A phenylalanine sits on a helix of the target, ATP synthase subunit delta from Chloroflexota, in a site that mixes leucines with charged and polar side chains. The sequence used here may cover just one domain of the protein.

Target sequence: MASSVIKRYGKAILDIAVEKNNKEIWIDNFRNSKDVMSDEDLKSFLISPEVPNSEKYKSINTLFTGFDKLFINFLKVLITKGQVNFYEGIMNEFFDQNQISEGKVSATITSFVDLSKAQEVEIIKKICEVFEVDDVDINKKLDKSILGGYIIKVGDTIIDCSTKNKLNDLQDHLLRSTAL

The binder is a nanobody of 126 residues.

Starting design: EVQLVESGGGVVQPGGSLRLSCAASGFTFKFFVMYWYRQAAGIERELIASIDAYGDTNYVDSVKGRFTISRDNSENTMYLQMNSLRAEDTGLYYCARSPRVFVFAYYRPPLGSLYWGQGTLVTVSS

In silico complex, binder last:
């Protein structure tokens, strides 16, 4: 299934990066290729069965001149297996696995207005306690359509605090969602 | 909403030089082959030069050694440096974009498949 394939690639890439002690190179190459790889014209070209794989490989070599050879080969494997559409999921999985290996987790907080410092600190503390991690990488987003409050996403866990908005409710929701 | 806007045309004496520019928007410029075509009065548009995403170029014989096509992907702009201009170079010069990404410079697509600019006039007269 798509999730299984994505997780397998993400784990394999992290294992290679750890073995070769070059996580920074993989992080850099993912960051510098993500906008190009999301382009719809390029994706259509790379996926098309009417385009020979040799032409697709030539385009990758040209687009990503100077990138790490293993990263280039990873992109070519995606082309060969018809899995180019999984690129973004694999990239996200690699970043998630890398943060977990460093005792971190990523959280996205969507709010109606900017969070206060006090709110942010308390949310981070609760996330660290619930997920048993030392650090949380916060990605903040504004979304006025939620009408108030905030929504927290940590991995597959979503806690909607948009209408009742107490940190006690956040703790209860996190325990229910992650308890298994 | 592919847009191609040519500029740099004008009146010049035989033996003179002009540099044409084509500003592109609405697509990822660096993926496409870009072409210069010209049209003299009463005839069909003719391809004169092309440059692909790989940096390879192709020219028709009548302009080889006199014209140079180039591109600046950071500015989404293609250029045509025209030297040693002759009276027969007079015409309307068009920028065009390939219908598909990563074709080669030698590929000549059907005229109806291309995306076109409005053209810029070049007049070579004494």
């Amino acid at each position: 299934m798509a999730s299984s394939v994505i997780k397998r690639y993400g784990k394999a890439i992290l294992d290679i990066a750890v073995e070769k002690n070059n996580k920074e190179i993989w992080i850099d190459n993912f960051r510098n290729s993500k906008d190009v790889m999301s382009d719809e014209d390029l994706k259509s070209f790379l996926i098309s069965p009417e385009v020979p794989n040799s032409e697709k490989y030539k385009s990758i070599n040209t687009l990503f001149t100077g990138f790490d050879k293993l990263f280039i080969n990873f992109l070519k494997v995606l082309i060969t297996k018809g899995q180019v559409n999984f690129y973004e999921g694999i990239m996200n999985e690699f970043f998630d696995q890398n943060q977990i290996s460093e005792g971190k987790v990523s959280a996205t907080i969507t709010s109606f207005v900017d969070l206060s410092k006090a709110q942010e600190v308390e949310i981070i503390k609760k996330i660290c306690e619930v997920f048993e991690v030392d650090d949380v990488d916060i990605n903040k987003k504004l979304d006025k359509s939620i009408l108030g409050g905030y929504i927290i996403k940590v991995g597959d866990t979503i806690i909607d605090c948009s209408t009742k908005n107490k940190l006690n409710d956040l703790q209860d929701h996190l325990l229910r969602s992650t308890a298994l | 909403e592919v847009q191609l806007v040519e500029s740099g045309g004008g009146v010049v004496q035989p033996g003179g030089s002009l540099r044409l520019s084509c500003a592109a928007s609405g697509f990822t410029f660096k993926f496409f082959v870009m072409y210069w075509y010209r049209q003299a009065a009463g005839i069909e548009r003719e391809l004169i030069a092309s440059i692909d995403a790989y940096g390879d170029t192709n020219y028709v014989d009548s302009v080889k050694g006199r014209f140079t096509i180039s591109r600046d992907n950071s500015e989404n702009t293609m250029y045509l440096q025209m030297n040693s201009l002759r009276a027969e170079d007079t015409g309307l010069y068009y920028c065009a974009r390939s219908p598909r990404v990563f074709v080669f410079a030698y590929y000549r697509p059907p005229l109806g498949s291309l995306y076109w600019g409005q053209g810029t006039l070049v007049t070579v007269s004494s």

Every binding verdict here comes from scoring a predicted structure, so neither structures nor outcomes are measured. Numbering is sequential along each chain and follows no antibody scheme. Each candidate makes one edit to the parent, meaning the best binder design so far, within the loops CDR1, CDR2 and CDR3.

## Candidate 1

Q: If valine 101 were changed to proline in CDR3, would you expect a stronger or weaker binder?

A: Much stronger, by prediction. Val101 rests against target Phe45, while proline reaches both Phe45 and Asp41. Binder Thr28 also gains packing on target Asp39 and side-chain and backbone hydrogen bonds to Asp41, though binder Phe31 loses target Val36. Proline's ring may hold the loop in a shape that seats the interface better. This candidate becomes the parent.

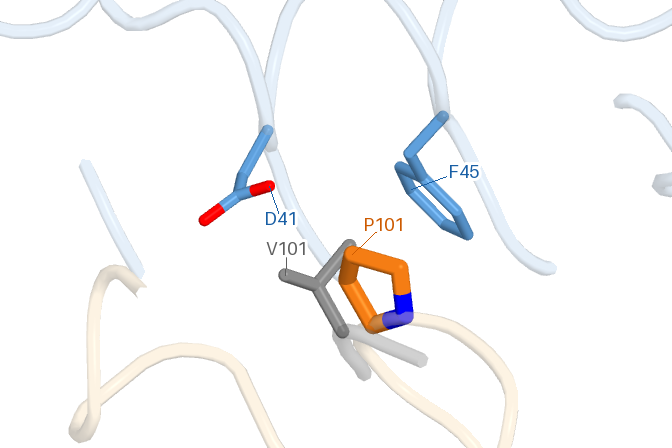
Valine 101 to proline, with the old side chain gray, the new one orange, and target Asp41 and Phe45 blue. Dashes in these pictures mark polar contacts in a single prediction; the description keeps to bonds found in a majority of the models.

## Candidate 2

Q: Is the proline 99 to aspartate candidate predicted to outperform the parent at binding?

A: No, it underperforms badly. Pro99 in CDR3 has no steady contact with the target, yet the candidate cannot be placed confidently. Contacts do not explain this, but proline may be needed to shape the loop.

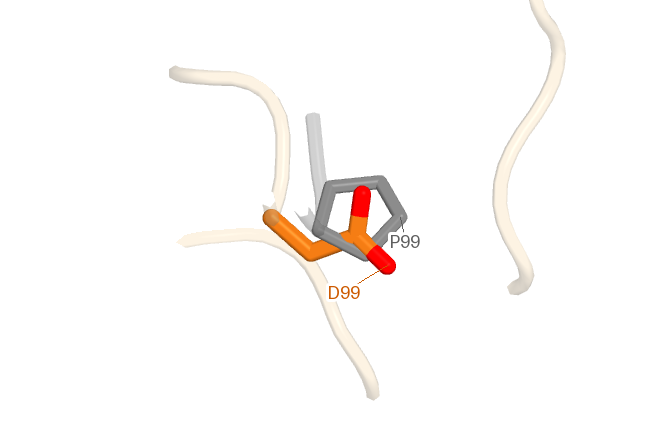
Proline 99 to aspartate, with no target residue close enough to draw.

## Candidate 3

Q: In what direction, if any, would tyrosine 54 to phenylalanine move predicted binding?

A: Sharply downward. Tyr54 in CDR2 lies against target Lys58, Ser59 and Thr62, and with phenylalanine no reliable pose emerges. Only the hydroxyl is removed, which suggests that this polar stretch of helix favors a ring able to hydrogen-bond.

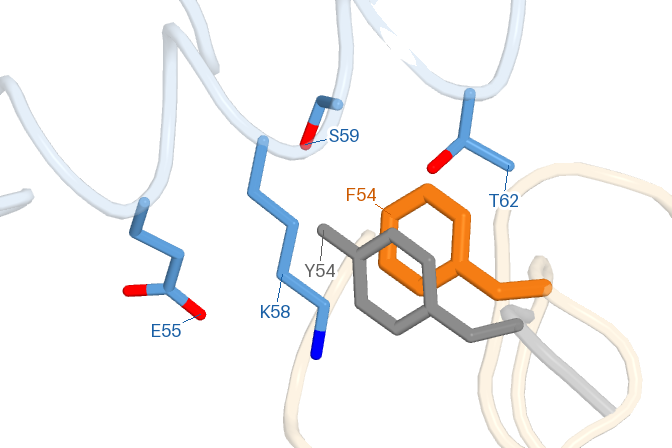
Tyrosine 54 to phenylalanine beside target Glu55, Lys58, Ser59 and Thr62.

## Candidate 4

Q: Does tyrosine 54 to asparagine improve modelled binding, or is it a liability?

A: It's a serious liability. Tyrosine's packing along target Lys58, Ser59 and Thr62 gives way to an uncertain complex. Asparagine can hydrogen-bond, but probably lacks the reach and broad face of the ring.

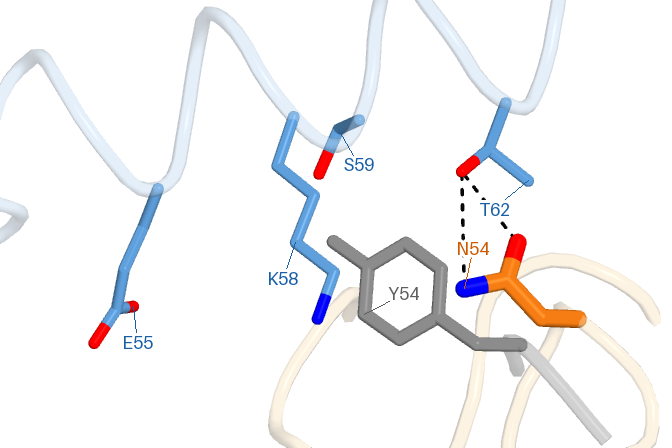
Tyrosine 54 to asparagine, with target Glu55, Lys58, Ser59 and Thr62.

## Candidate 5

Q: With lysine 30 changed to arginine in CDR1, would you predict a stronger or weaker binder?

A: Stronger, in the model. Lys30 makes no consistent contact, whereas arginine grazes target Val36 and Leu63. The charge is preserved, and the longer side chain with its flat tip may cover the edge of this hydrophobic patch, although such light contact is a tentative explanation. The edit joins Pro101 in the parent.

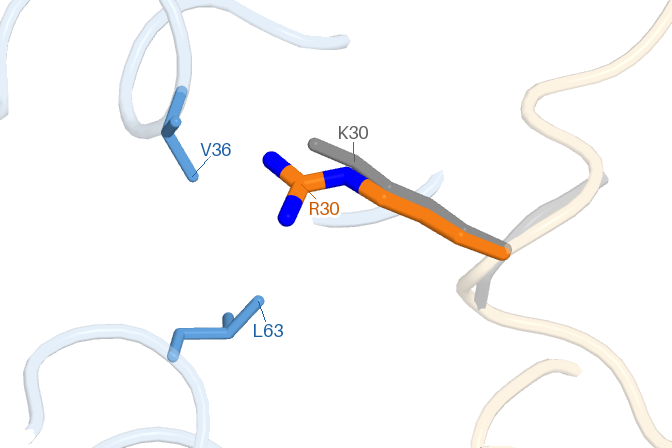
Lysine 30 to arginine near target Val36 and Leu63.

## Candidate 6

Q: Does the arginine 30 to phenylalanine candidate beat the parent in computed binding?

A: No, it falls far short. Arginine brushes target Val36 and Leu63, but phenylalanine leaves the binder without a convincing placement. Although those neighbors are hydrophobic, the position may be exposed enough to prefer a flexible, charged side chain.

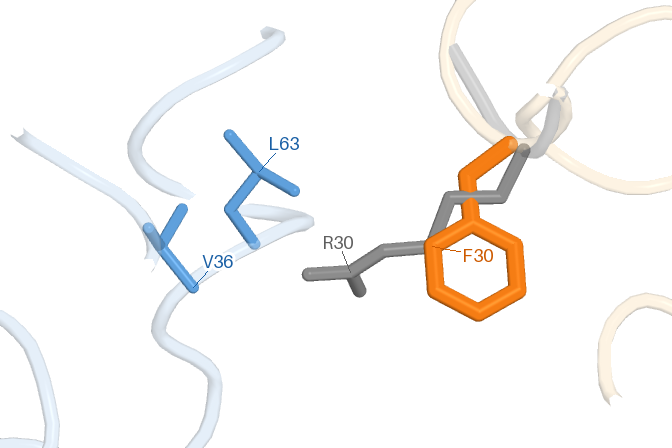
Arginine 30 to phenylalanine, laid onto the parent's pose near target Val36 and Leu63.

## Candidate 7

Q: Which way, if at all, would threonine 28 to tyrosine shift expected binding?

A: Far downward. Thr28 in CDR1 nestles against target Asp39 and Asp41 and hydrogen-bonds to both, with its backbone also bonding to Asp41. The tyrosine candidate has no dependable pose. Its hydroxyl sits much farther from the backbone, probably too far to reproduce this compact arrangement.

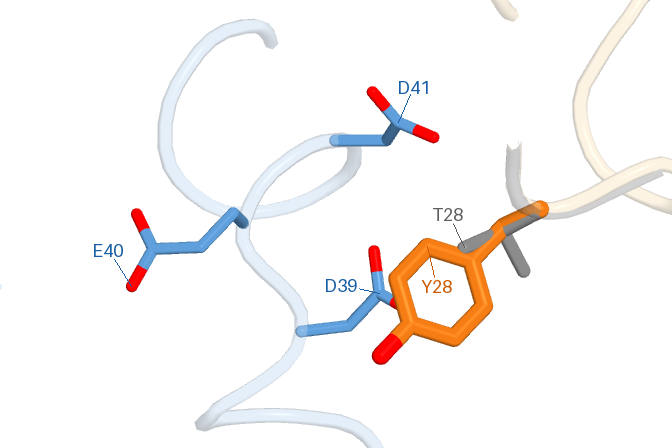
Threonine 28 to tyrosine, laid onto the parent's pose beside target Asp39, Glu40 and Asp41.

## Candidate 8

Q: Is phenylalanine 32 to isoleucine a help or a liability for predicted binding?

A: A major liability. Phe32 in CDR1 leans on target Asp41, and with isoleucine the binder's position becomes doubtful. Both side chains are hydrophobic, so the ring's size or flat shape appears to matter.

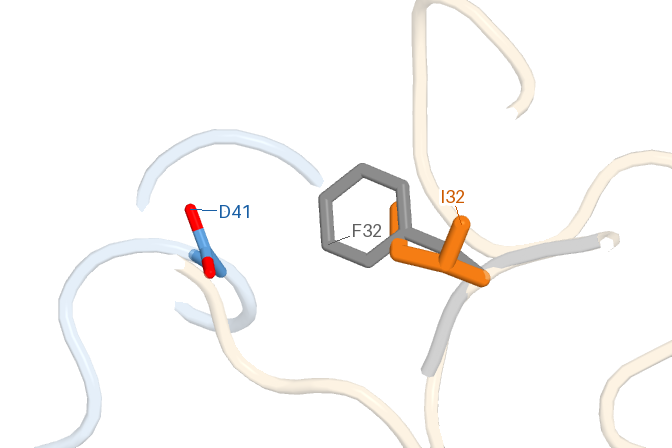
Phenylalanine 32 to isoleucine, overlaid on the parent's pose next to target Asp41.

## Candidate 9

Q: If the edit were tyrosine 54 to leucine, would the modelled binder be stronger or weaker?

A: Much weaker. Where tyrosine covers target Lys58, Ser59 and Thr62, leucine yields no trustworthy complex. Together with the phenylalanine and asparagine results, this suggests that the position needs the ring and the hydroxyl together.

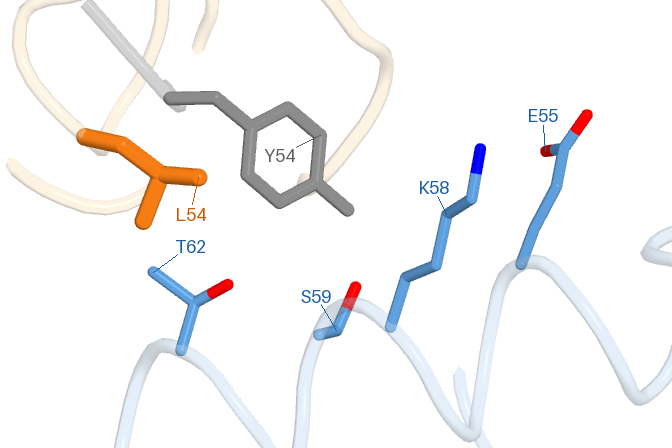
Tyrosine 54 to leucine alongside target Glu55, Lys58, Ser59 and Thr62.

## Candidate 10

Q: Is the alanine 53 to serine candidate expected to bind better than the parent?

A: No, it underperforms. Neither residue holds a steady contact with the target, so contacts offer no explanation. The added hydroxyl might disturb CDR2 next to binder Tyr54.

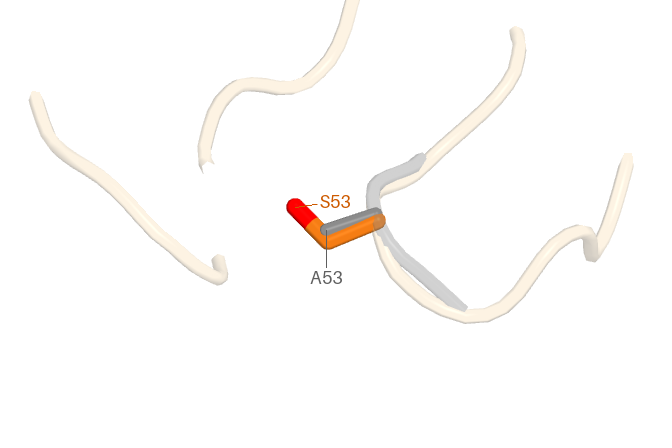
Alanine 53 to serine, with no target residue within drawing range.

## Candidate 11

Q: In what direction, if any, does arginine 100 to asparagine take computed binding?

A: Steeply downward. Arg100 in CDR3 presses against target Val51 and forms a salt bridge with Glu55. The candidate cannot be positioned with confidence, plausibly because short, neutral asparagine supplies neither the reach nor the positive charge.

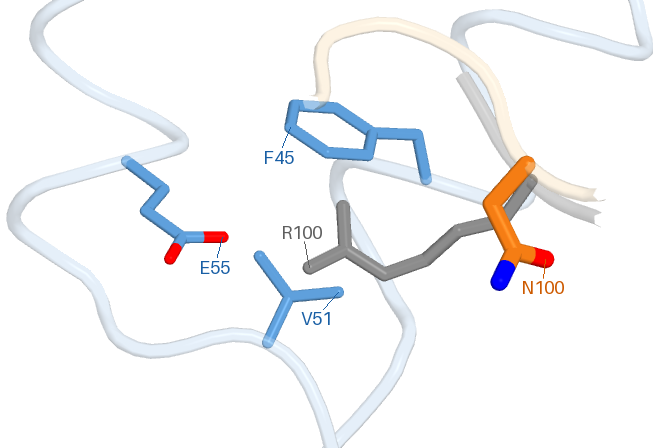
Arginine 100 to asparagine, with target Phe45, Val51 and Glu55.

## Candidate 12

Q: Does phenylalanine 32 to alanine improve predicted binding, or work against it?

A: It works strongly against it. The ring that meets target Asp41 shrinks to a methyl group, and no credible pose results. As with isoleucine, the aromatic surface seems to be missed, whether against the target or within the binder's own loops.

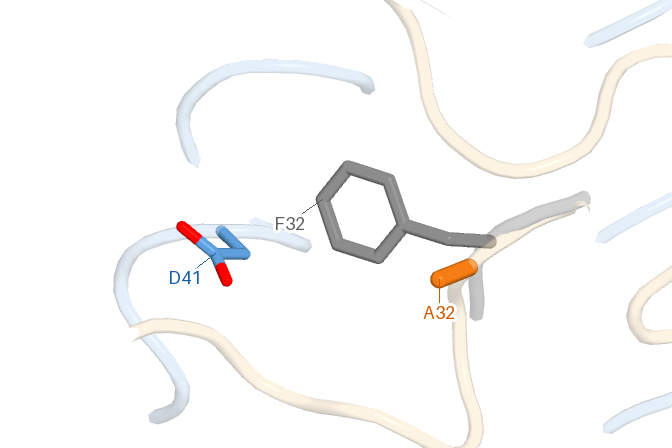
Phenylalanine 32 to alanine beside target Asp41.

## Candidate 13

Q: Would you expect threonine 28 to lysine to give a stronger or weaker binder?

A: Far weaker, as modelled. Threonine hydrogen-bonds to target Asp39 and Asp41, while lysine leaves the complex unresolved. A positive charge looks attractive beside aspartates, but this result and the tyrosine one suggest that a short hydrogen-bond donor fits better.

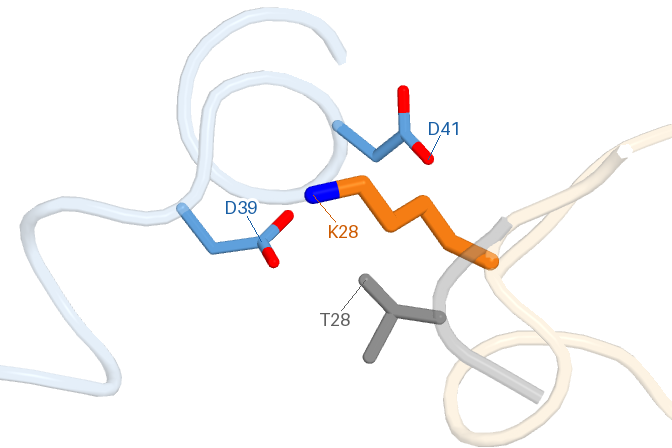
Threonine 28 to lysine near target Asp39 and Asp41.

## Candidate 14

Q: Does the proline 101 to serine candidate surpass the parent in predicted binding?

A: No, it trails by a wide margin. Pro101 fits against target Asp41 and Phe45, and serine gives no clear binding arrangement. It likely loosens the backbone while offering less nonpolar surface to the target's ring.

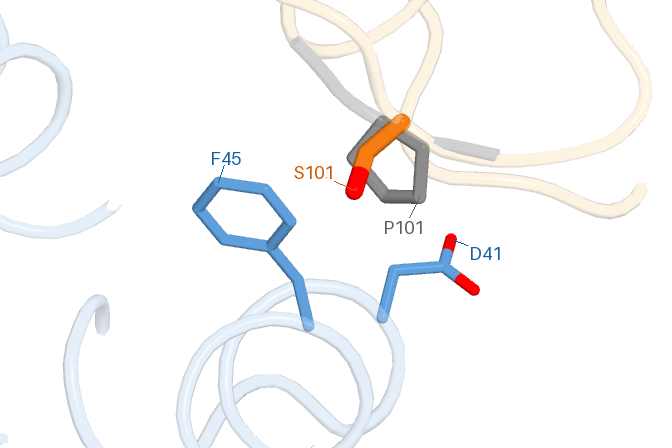
Proline 101 to serine, laid onto the parent's pose with target Asp41 and Phe45.

## Candidate 15

Q: Which way, if any, would valine 33 to serine move modelled binding?

A: Upward. Neither side chain at this CDR1 position steadily touches the target, so the gain is unexplained by contacts. A smaller, polar residue may help the neighboring loops settle. Ser33 is carried forward with Arg30 and Pro101.

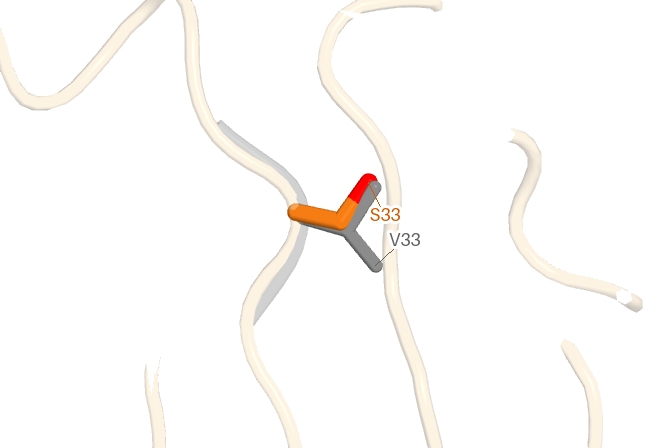
Valine 33 to serine, with no target residue near enough to show.

## Candidate 16

Q: Does proline 101 to tyrosine improve expected binding, or is it a liability?

A: It's a large liability. Proline contacts target Asp41 and Phe45, but the tyrosine candidate finds no assured pose. With valine and serine also ranking well below proline, a compact, constrained residue seems more useful here than a chance at aromatic stacking.

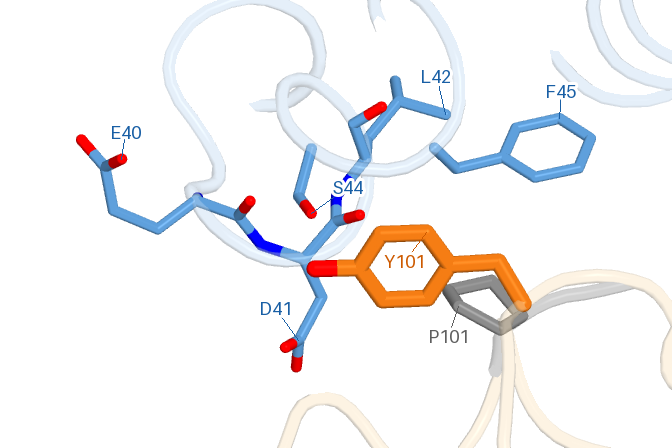
Proline 101 to tyrosine, overlaid on the parent's pose among target Glu40, Asp41, Leu42, Ser44 and Phe45.

## Candidate 17

Q: If phenylalanine 102 were changed to tyrosine, would you predict a stronger or weaker binder?

A: Much weaker, by computation. Phe102 in CDR3 sits against target Phe45, Ser59 and Leu63. In the candidate the pose shifts, Tyr102 has no stable contact, and binder Pro101 loses target Asp41. This largely hydrophobic spot may lack the room or a suitably placed partner for a hydroxyl.

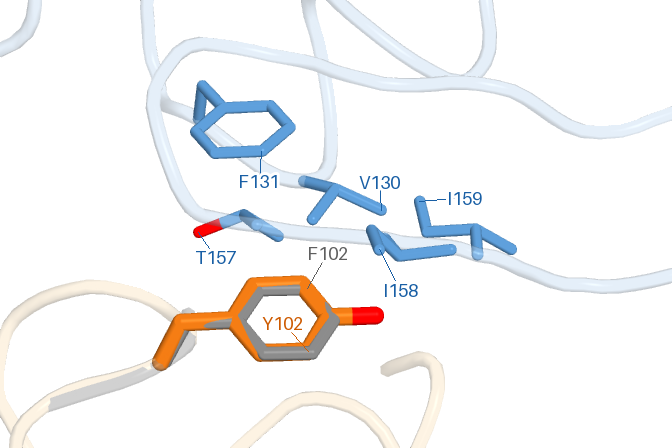
Phenylalanine 102 to tyrosine, with the parent laid onto the candidate's pose near target Val130, Phe131, Thr157, Ile158 and Ile159.

## What the target favors

The best design overall is candidate 15, which combines valine 101 to proline, lysine 30 to arginine and valine 33 to serine. It is predicted to bind far better than the start, with a confidently modelled interface.

Final design: EVQLVESGGGVVQPGGSLRLSCAASGFTFRFFSMYWYRQAAGIERELIASIDAYGDTNYVDSVKGRFTISRDNSENTMYLQMNSLRAEDTGLYYCARSPRPFVFAYYRPPLGSLYWGQGTLVTVSS

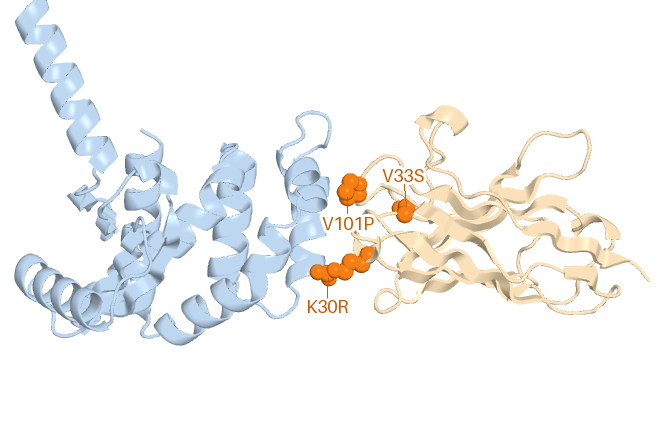
The whole final complex, with the target pale blue, the binder pale orange and the side chains that differ from the start as orange spheres.

The predictions favor nonpolar rings over the target's hydrophobic patch. Binder Phe31 covers target Leu42 and Leu63, binder Pro101 meets target Phe45, and binder Phe102 spans target Phe45 and Leu63.

Around that patch, they favor closely matched chemistry. Target Asp39 and Asp41 suit the short hydrogen-bond donor of binder Thr28, with the ring of binder Phe32 also resting on Asp41. Target Glu55 suits the long, positive side chain of binder Arg100. Binder Tyr54 supplies a ring and a hydroxyl, and in the final model it hydrogen-bonds to the backbone of target Ser59. Binder Phe104 lies against target Glu55 and Lys58, though neither it nor Phe31 is tested by an edit. Away from the steady contacts, the preferred binder residues are Arg30, Ser33, Ala53 and Pro99.

On the binder, the predictions argue against replacing the prolines at 99 and 101, putting a large side chain at 28 or phenylalanine at 30, and giving up the ring at 32 or the arginine at 100. They also warn against treating phenylalanine and tyrosine as interchangeable: the hydroxyl is favored at 54 and disfavored at 102.